Client: What is the target, and where does the antibody sit on it?

Consultant: It is a DUF3221 domain-containing protein from Paenibacillus, possibly just one domain. The site is mostly strands, with neighbouring loops and a little helix. Every structure and binding outcome here is computed, not measured.

Client: The target sequence is: MKQSGTGERVLKKIIAAWLFMCMLTACTGPTSGGGDITILDKQLIGSTYWIVAEKTHSKEEGPVKIKVDNENTWNLLEVGRTYLSTYSYKSLDKGAKLLSVRHINEGQSATK

The starting Fv, numbered sequentially along each chain, is: VH: EVQLVESGGVLVKPGGSLKLSCAASGFDFSSKHMSWVRQTPEKRLEWVATIFKVRDRRYYTDDVKGRFTVSRDNARNNLFLQMSHLRSEDTGIYYCSRESFTDNRQFWGRGTTLTVSS VL: DIQMTQSPTSLSVSVGETVTITCRISENVDENLAWYQQKEGKSPQLLVYAGNEKNDGVPSRFSGSGSGTQYSLKINSLQSEDFGNYYCQHNDVARYTFGGGTKVEIK

Modelled complex:
Amino acid sequence: MKQSGTGERVLKKIIAAWLFMCMLTACTGPTSGGGDITILDKQLIGSTYWIVAEKTHSKEEGPVKIKVDNENTWNLLEVGRTYLSTYSYKSLDKGAKLLSVRHINEGQSATK
Amino acid sequence: EVQLVESGGVLVKPGGSLKLSCAASGFDFSSKHMSWVRQTPEKRLEWVATIFKVRDRRYYTDDVKGRFTVSRDNARNNLFLQMSHLRSEDTGIYYCSRESFTDNRQFWGRGTTLTVSS
Amino acid sequence: DIQMTQSPTSLSVSVGETVTITCRISENVDENLAWYQQKEGKSPQLLVYAGNEKNDGVPSRFSGSGSGTQYSLKINSLQSEDFGNYYCQHNDVARYTFGGGTKVEIK
């Protein structure tokens, strides 16, 4: 069973084209983050729900503002409590959007 | 009713140290984030520091990091700003501010004047 | 860092005139913008928050508008008590950025 050198060259050309197209489109998609966050405050500004949170493992980076699209989720989050979360952002100091949040299970480390 | 009264502003030489105080009354102090904001002689407003109600987390504008420390005494309803290595650019009126991002009831004290001059 | 450019720097106007003050921000702040009034010898007082929401007790002649990177404070039929300095402000997670201020003074 012999793999053609033509197949390898085609793959390299596809990869190169994809890298070139990515550079032309300025691939600047958002970054996903996650981990334990502690709620420092909840804010409603206009019609937008926010939480102010501290990343448990990156306290030196300062607090982050996380947009919460769902009012019921925002209402249930408690100031002072730590949650396991995921969020998306382009730059954390410019704000983020909450993707998921859940209580910390007993089998996972939680700092209170 | 709600009151924030700053004190401790005086004339200090460059390189000196000073502690500002803010006495709070008329609200649940421990439940509020608190900030210091200063106004330069040119009337510019500059945020200085914030202390959160949760875990007393402290944040500073870059210009004052390593020189200023914000702290609070919830038992006595006091906010403090410990300043060291003062510069002439630190001259201004220092306001304490009660932060309330959810109810828009942000409240400012009347200010205390710090002058840093030879 | 967010940069806020407030214009004009000063206005000389008469009672009864309509005043518009503009705040341009280097990036979208999602209506997280406030307006403060400071009268001579007083501390700043909140007029407008969230871009267009009037604070309690603020007269109807004050209004905020705008979105994204540009916001305005409008004073319809300015009164003698409205002279003073006006500031726009953005709160980025307990870090405040202020505009340079607009002095509104009697003509």

The first round combines heavy F52D, heavy F101L and light N32I. What do the original residues touch?

Consultant: Heavy F52 rests on target L40, V52 and P63, heavy F101 meets target Q43, and light N32 grazes target K65. The variant is predicted to bind worse, with no reliable pose. Putting a charge against a hydrophobic patch may be costly, but the edits cannot be separated.

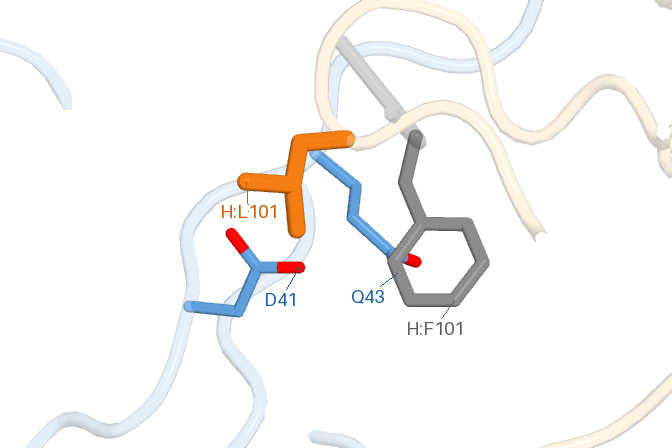
Heavy F101L near target D41 and Q43, with the old side chain gray, the new one orange and target residues blue. Only one of the repeated predictions is pictured each time, with dashes for its possible hydrogen bonds; the text goes by what most predictions agree on, which may be fewer bonds.

Client: What about heavy H33N?

Consultant: The histidine lies against target D41 and hydrogen-bonds to it. The edit is expected to enhance affinity and becomes the running best. Asparagine keeps the bond, and its smaller size may let the antibody settle differently. As the pose shifts, heavy R55 bonds to target T38 and heavy Y59 reaches target L40, while heavy F52 leaves target P63.

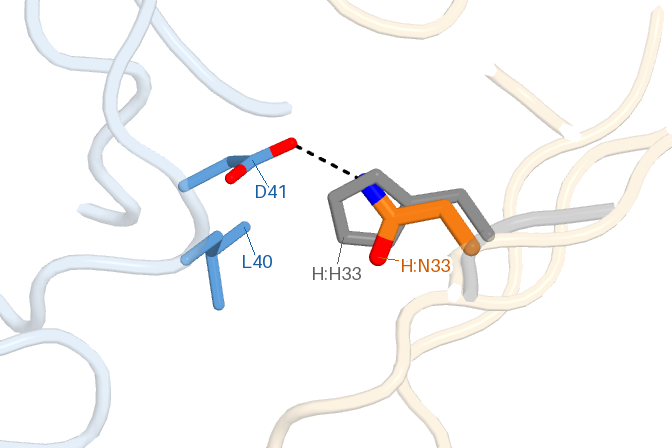
Heavy H33N with target L40 and D41.

Client: And adding heavy F101N?

Consultant: That ring now leans on target D41 and Q43. This design is predicted to bind better, so the edit stays. Asparagine makes no lasting contact, and heavy E99 comes near the like-charged target D41, so the contacts do not explain the gain. Perhaps a large ring suits this polar spot poorly.

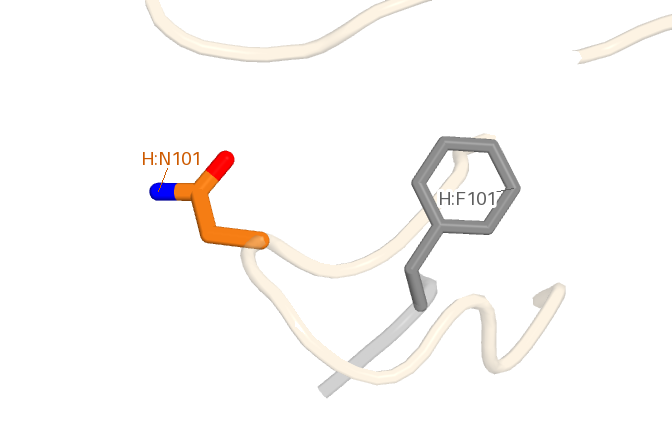
Heavy F101N, with the old binder laid onto the new pose and no target residue near enough to draw.

Client: How does heavy F52Y fare?

Consultant: Phenylalanine covers target L40 and V52 here. Adding the hydroxyl is expected to reduce affinity, and the edit is dropped. Tyrosine keeps both contacts, but the backbone bond to target L44 passes from heavy T102 to heavy N101 and D103, and light D30 loses target W50. The hydrophobic patch may accommodate a polar tip badly.

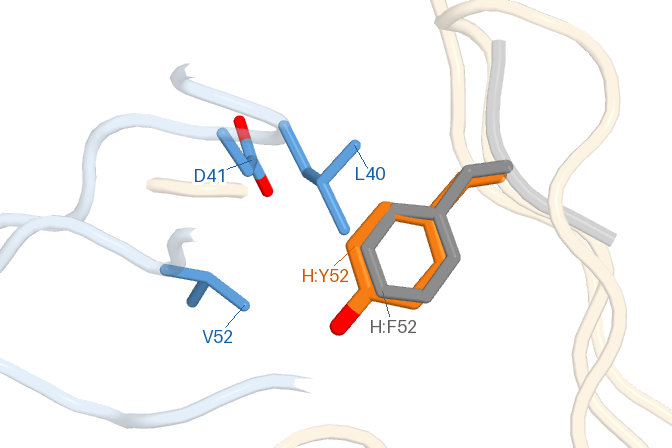
Heavy F52Y with target L40, D41 and V52.

Client: Next come heavy T102M, light N91S and light V93D together.

Consultant: Heavy T102 touches target L44 and pairs with it backbone to backbone. Light N91 brushes target K65, and light V93 contacts target V52, P63 and K65. The trio is predicted to bind worse and is set aside. Methionine keeps the backbone bond but lies against target W74, serine's backbone bonds to target K65, and aspartate retains only target V52 and P63. An acid beside those nonpolar residues is one possible cause.

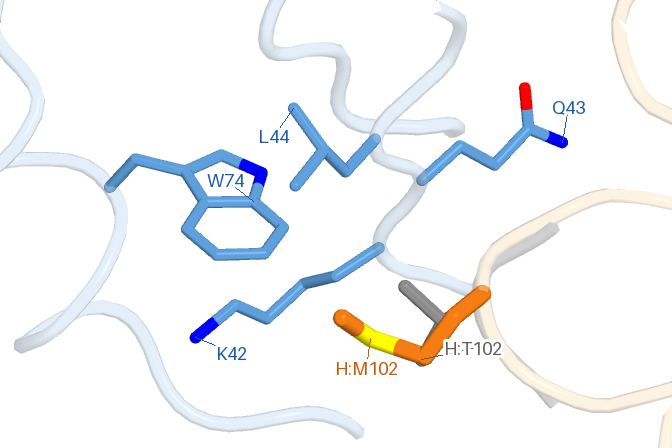
Heavy T102M with target K42, Q43, L44 and W74.

Client: What if heavy T102S is made alone?

Consultant: Threonine again starts with its backbone bond and packing at target L44. Predicted affinity is essentially unchanged, so the running best stands. Serine loses the packing but keeps the bond, suggesting that the methyl group contributes little.

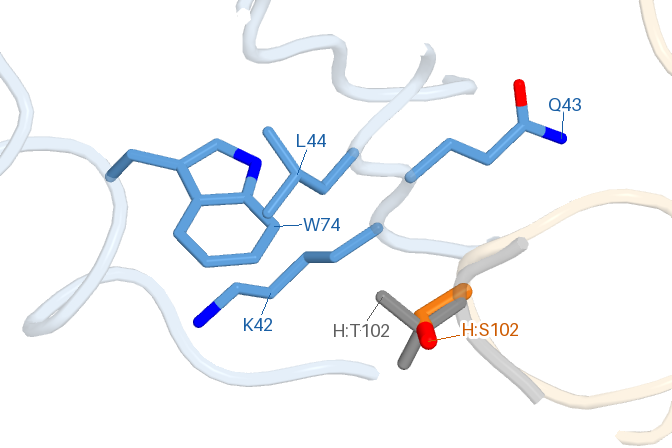
Heavy T102S with target K42, Q43, L44 and W74.

Client: How about heavy R55N, heavy R57K and light V93R?

Consultant: Heavy R55 hydrogen-bonds to target T38 and the backbone of target G80. Heavy R57 forms a salt bridge with target E54, and light V93 sits on target V52, P63 and K65. Together they are expected to enhance affinity, and all three carry forward.

Heavy N55 has no stable contact, while heavy K57 keeps the bridge and adds target L40. Light R93 bridges to target D41 and lies along target Q43 and V52. Light D92 also gains a salt bridge with target K65, and the heavy D103 backbone bonds to target Q43. Better charge pairing is a plausible reason, though no single edit can take the credit.

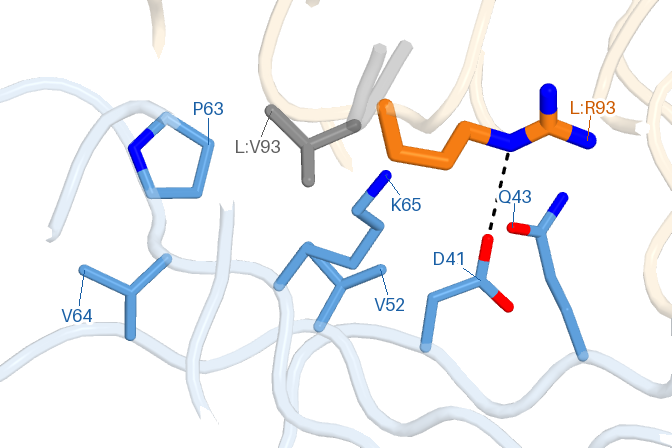
Light V93R with target D41, Q43, V52, P63, V64 and K65.

Client: What does heavy F52Y do in this background?

Consultant: The ring now spans target L40, V52 and P63. With tyrosine, the design is predicted to bind worse than the running best. Only the target L40 contact survives, and light D92 loses its bridge to target K65. Again, the hydroxyl seems a poor fit.

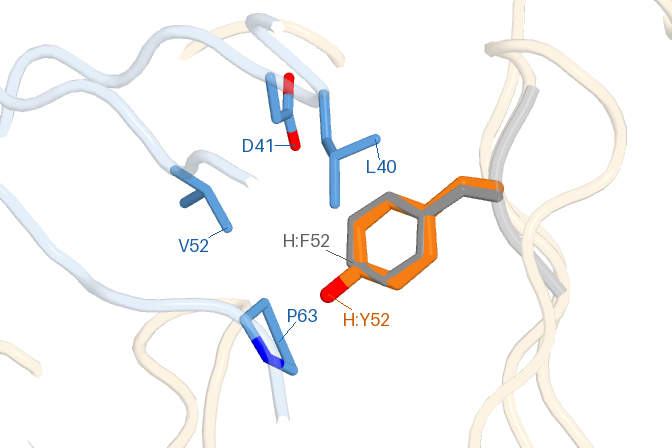
Heavy F52Y with target L40, D41, V52 and P63.

Client: And heavy K53S?

Consultant: The lysine makes a salt bridge with target D41. Replacing it is expected to reduce affinity, so lysine stays. Short, neutral serine holds no contact. Heavy E99 no longer sits close to target D41, but that relief apparently cannot repay the lost bridge.

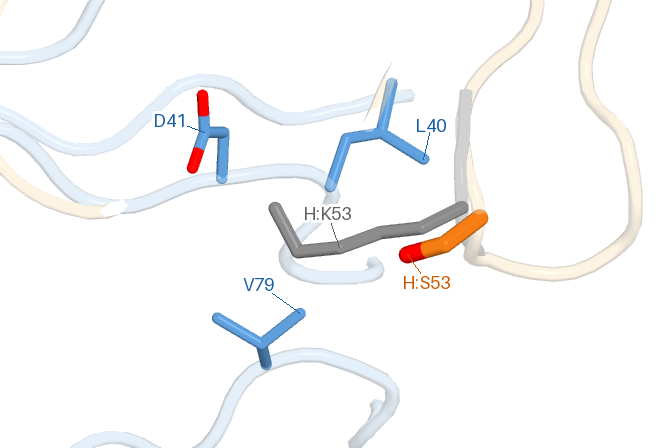
Heavy K53S with target L40, D41 and V79.

Client: What happens with the neighbouring loop's heavy K32S?

Consultant: This lysine has no consistent target contact. The variant is predicted to bind worse and is not kept. Serine makes none either, yet the backbone bonds from heavy T102 to target L44 and heavy D103 to target Q43 disappear. The lysine may support heavy CDR-H3 indirectly.

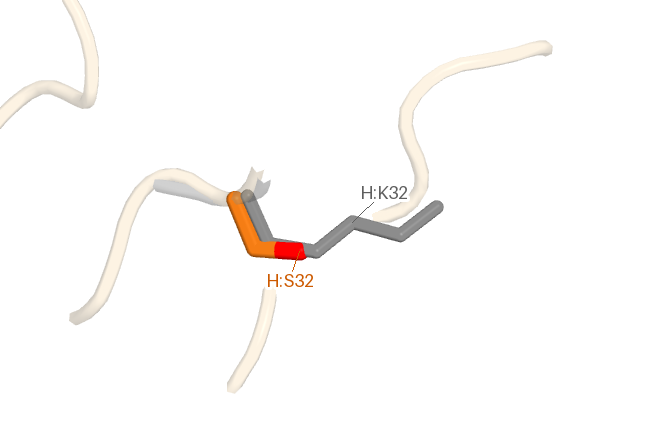
Heavy K32S, with no target residue near enough to draw.

Client: What about heavy N101W?

Consultant: Asparagine only skims target D41 and K42. Tryptophan is expected to reduce affinity sharply, leaving the running best in place. It makes little contact itself, and the pose shifts. Light R93 gains contacts, including a salt bridge with target D93, but the bonds from heavy T102 and D103 vanish. As with phenylalanine, a bulky ring seems unwelcome here.

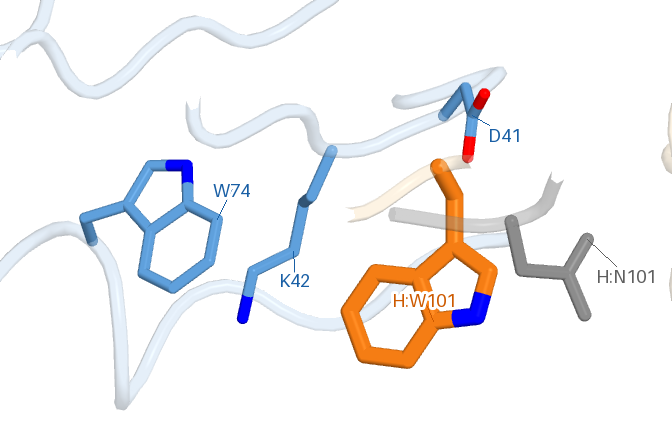
Heavy N101W with target D41, K42 and W74.

Client: How does heavy K57H compare?

Consultant: Lysine lies against target L40 and E54, forming a salt bridge with the latter. The histidine version is predicted to bind worse and is discarded. It touches both residues, but the bridge becomes a hydrogen bond. Histidine is mostly uncharged at neutral pH, so the lost charge probably matters.

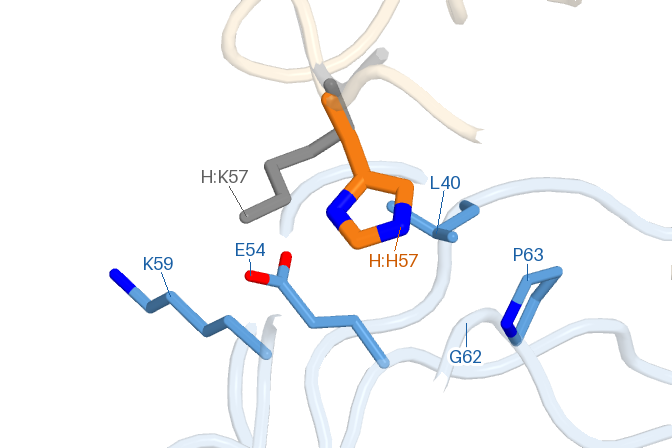
Heavy K57H with target L40, E54, K59, G62 and P63.

Client: Now take heavy F52R, heavy V54I and light E31L.

Consultant: Heavy F52 covers its hydrophobic patch, heavy V54 touches target L40 and G80, and light E31 just reaches target I45. This combination is predicted to bind far worse and is dropped. No dependable pose emerges. Arginine on the hydrophobic patch is a suspect, but the other edits may contribute.

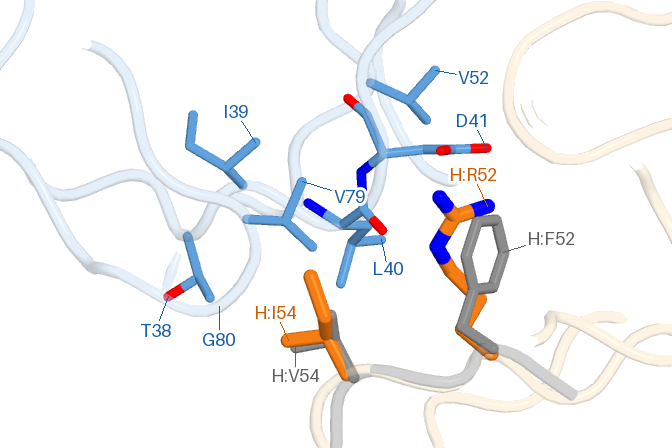
Heavy V54I and F52R, laid onto the earlier design's pose, with target T38, I39, L40, D41, V52, V79 and G80.

Client: And heavy N104H?

Consultant: Asparagine rests against target I45. The swap is expected to reduce affinity, so it is left out. Histidine keeps that contact, and light R93 gains target P63 and K65. However, heavy D103 loses its bond to target Q43, and light D92 its bridge to target K65. The larger ring may nudge the loops out of place.

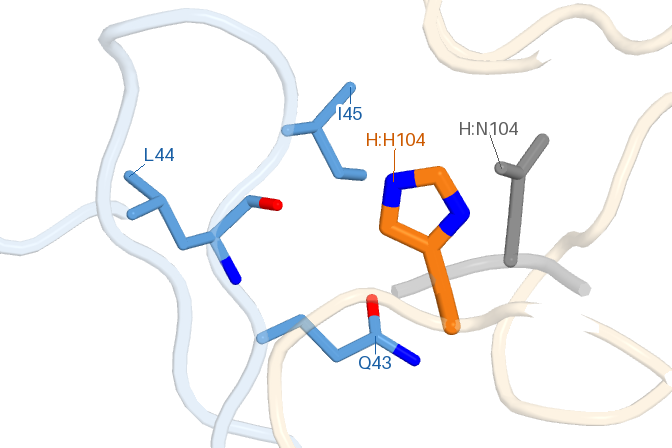
Heavy N104H with target Q43, L44 and I45.

Client: What of heavy F52L, light N32M and light R95E?

Consultant: Heavy F52 contacts target L40, V52 and P63, and light N32 meets target I45. Light R95 bonds to the backbone of target D93 and lies against target K94. Predicted binding is much worse, and the running best holds. With no trustworthy pose, the cause is unclear. Both the lost ring and the charge reversal are candidates.

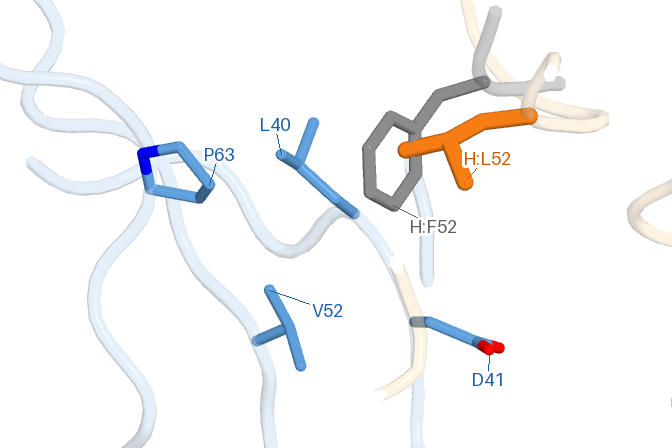
Heavy F52L with target L40, D41, V52 and P63.

Client: Which design comes out best overall?

Consultant: The one carrying heavy H33N, R55N, R57K and F101N with light V93R. It is predicted to bind far better than the start, with moderate confidence in its interface.

Its sequence is: VH: EVQLVESGGVLVKPGGSLKLSCAASGFDFSSKNMSWVRQTPEKRLEWVATIFKVNDKRYYTDDVKGRFTVSRDNARNNLFLQMSHLRSEDTGIYYCSRESNTDNRQFWGRGTTLTVSS VL: DIQMTQSPTSLSVSVGETVTITCRISENVDENLAWYQQKEGKSPQLLVYAGNEKNDGVPSRFSGSGSGTQYSLKINSLQSEDFGNYYCQHNDRARYTFGGGTKVEIK

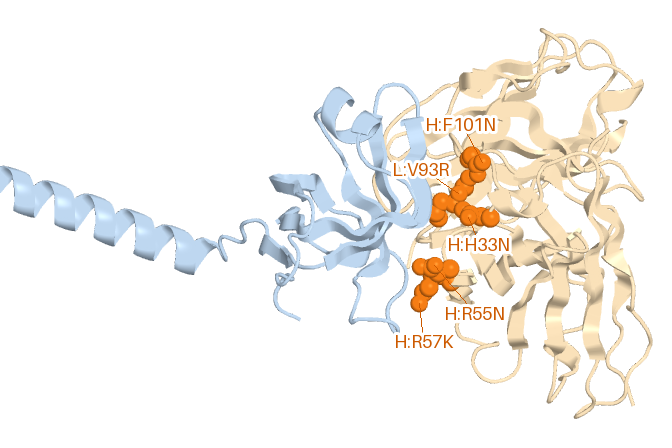
The final complex, with the target pale blue, the binder pale orange and side chains that differ from the start as orange spheres.

Client: So what does this target want from a binder?

Consultant: The predictions favor phenylalanine at heavy 52 over target L40, V52 and P63, flanked by heavy V54 and Y59. They favor hydrogen-bond donors and positive charges around target D41, supplied by heavy N33, heavy K53 and light R93, although that arginine is never tested alone. Target E54 suits a positive side chain at heavy 57, and target K65 pairs with light D92.

They also favor preserving the backbone bonds from heavy CDR-H3 to target Q43 and L44, with asparagine at heavy 101 and 104 and threonine or serine at heavy 102. They argue against a hydroxyl on the heavy 52 ring, large aromatics at heavy 101, histidine at heavy 104, and giving up the lysines at heavy 53, 57 or even the non-contacting 32.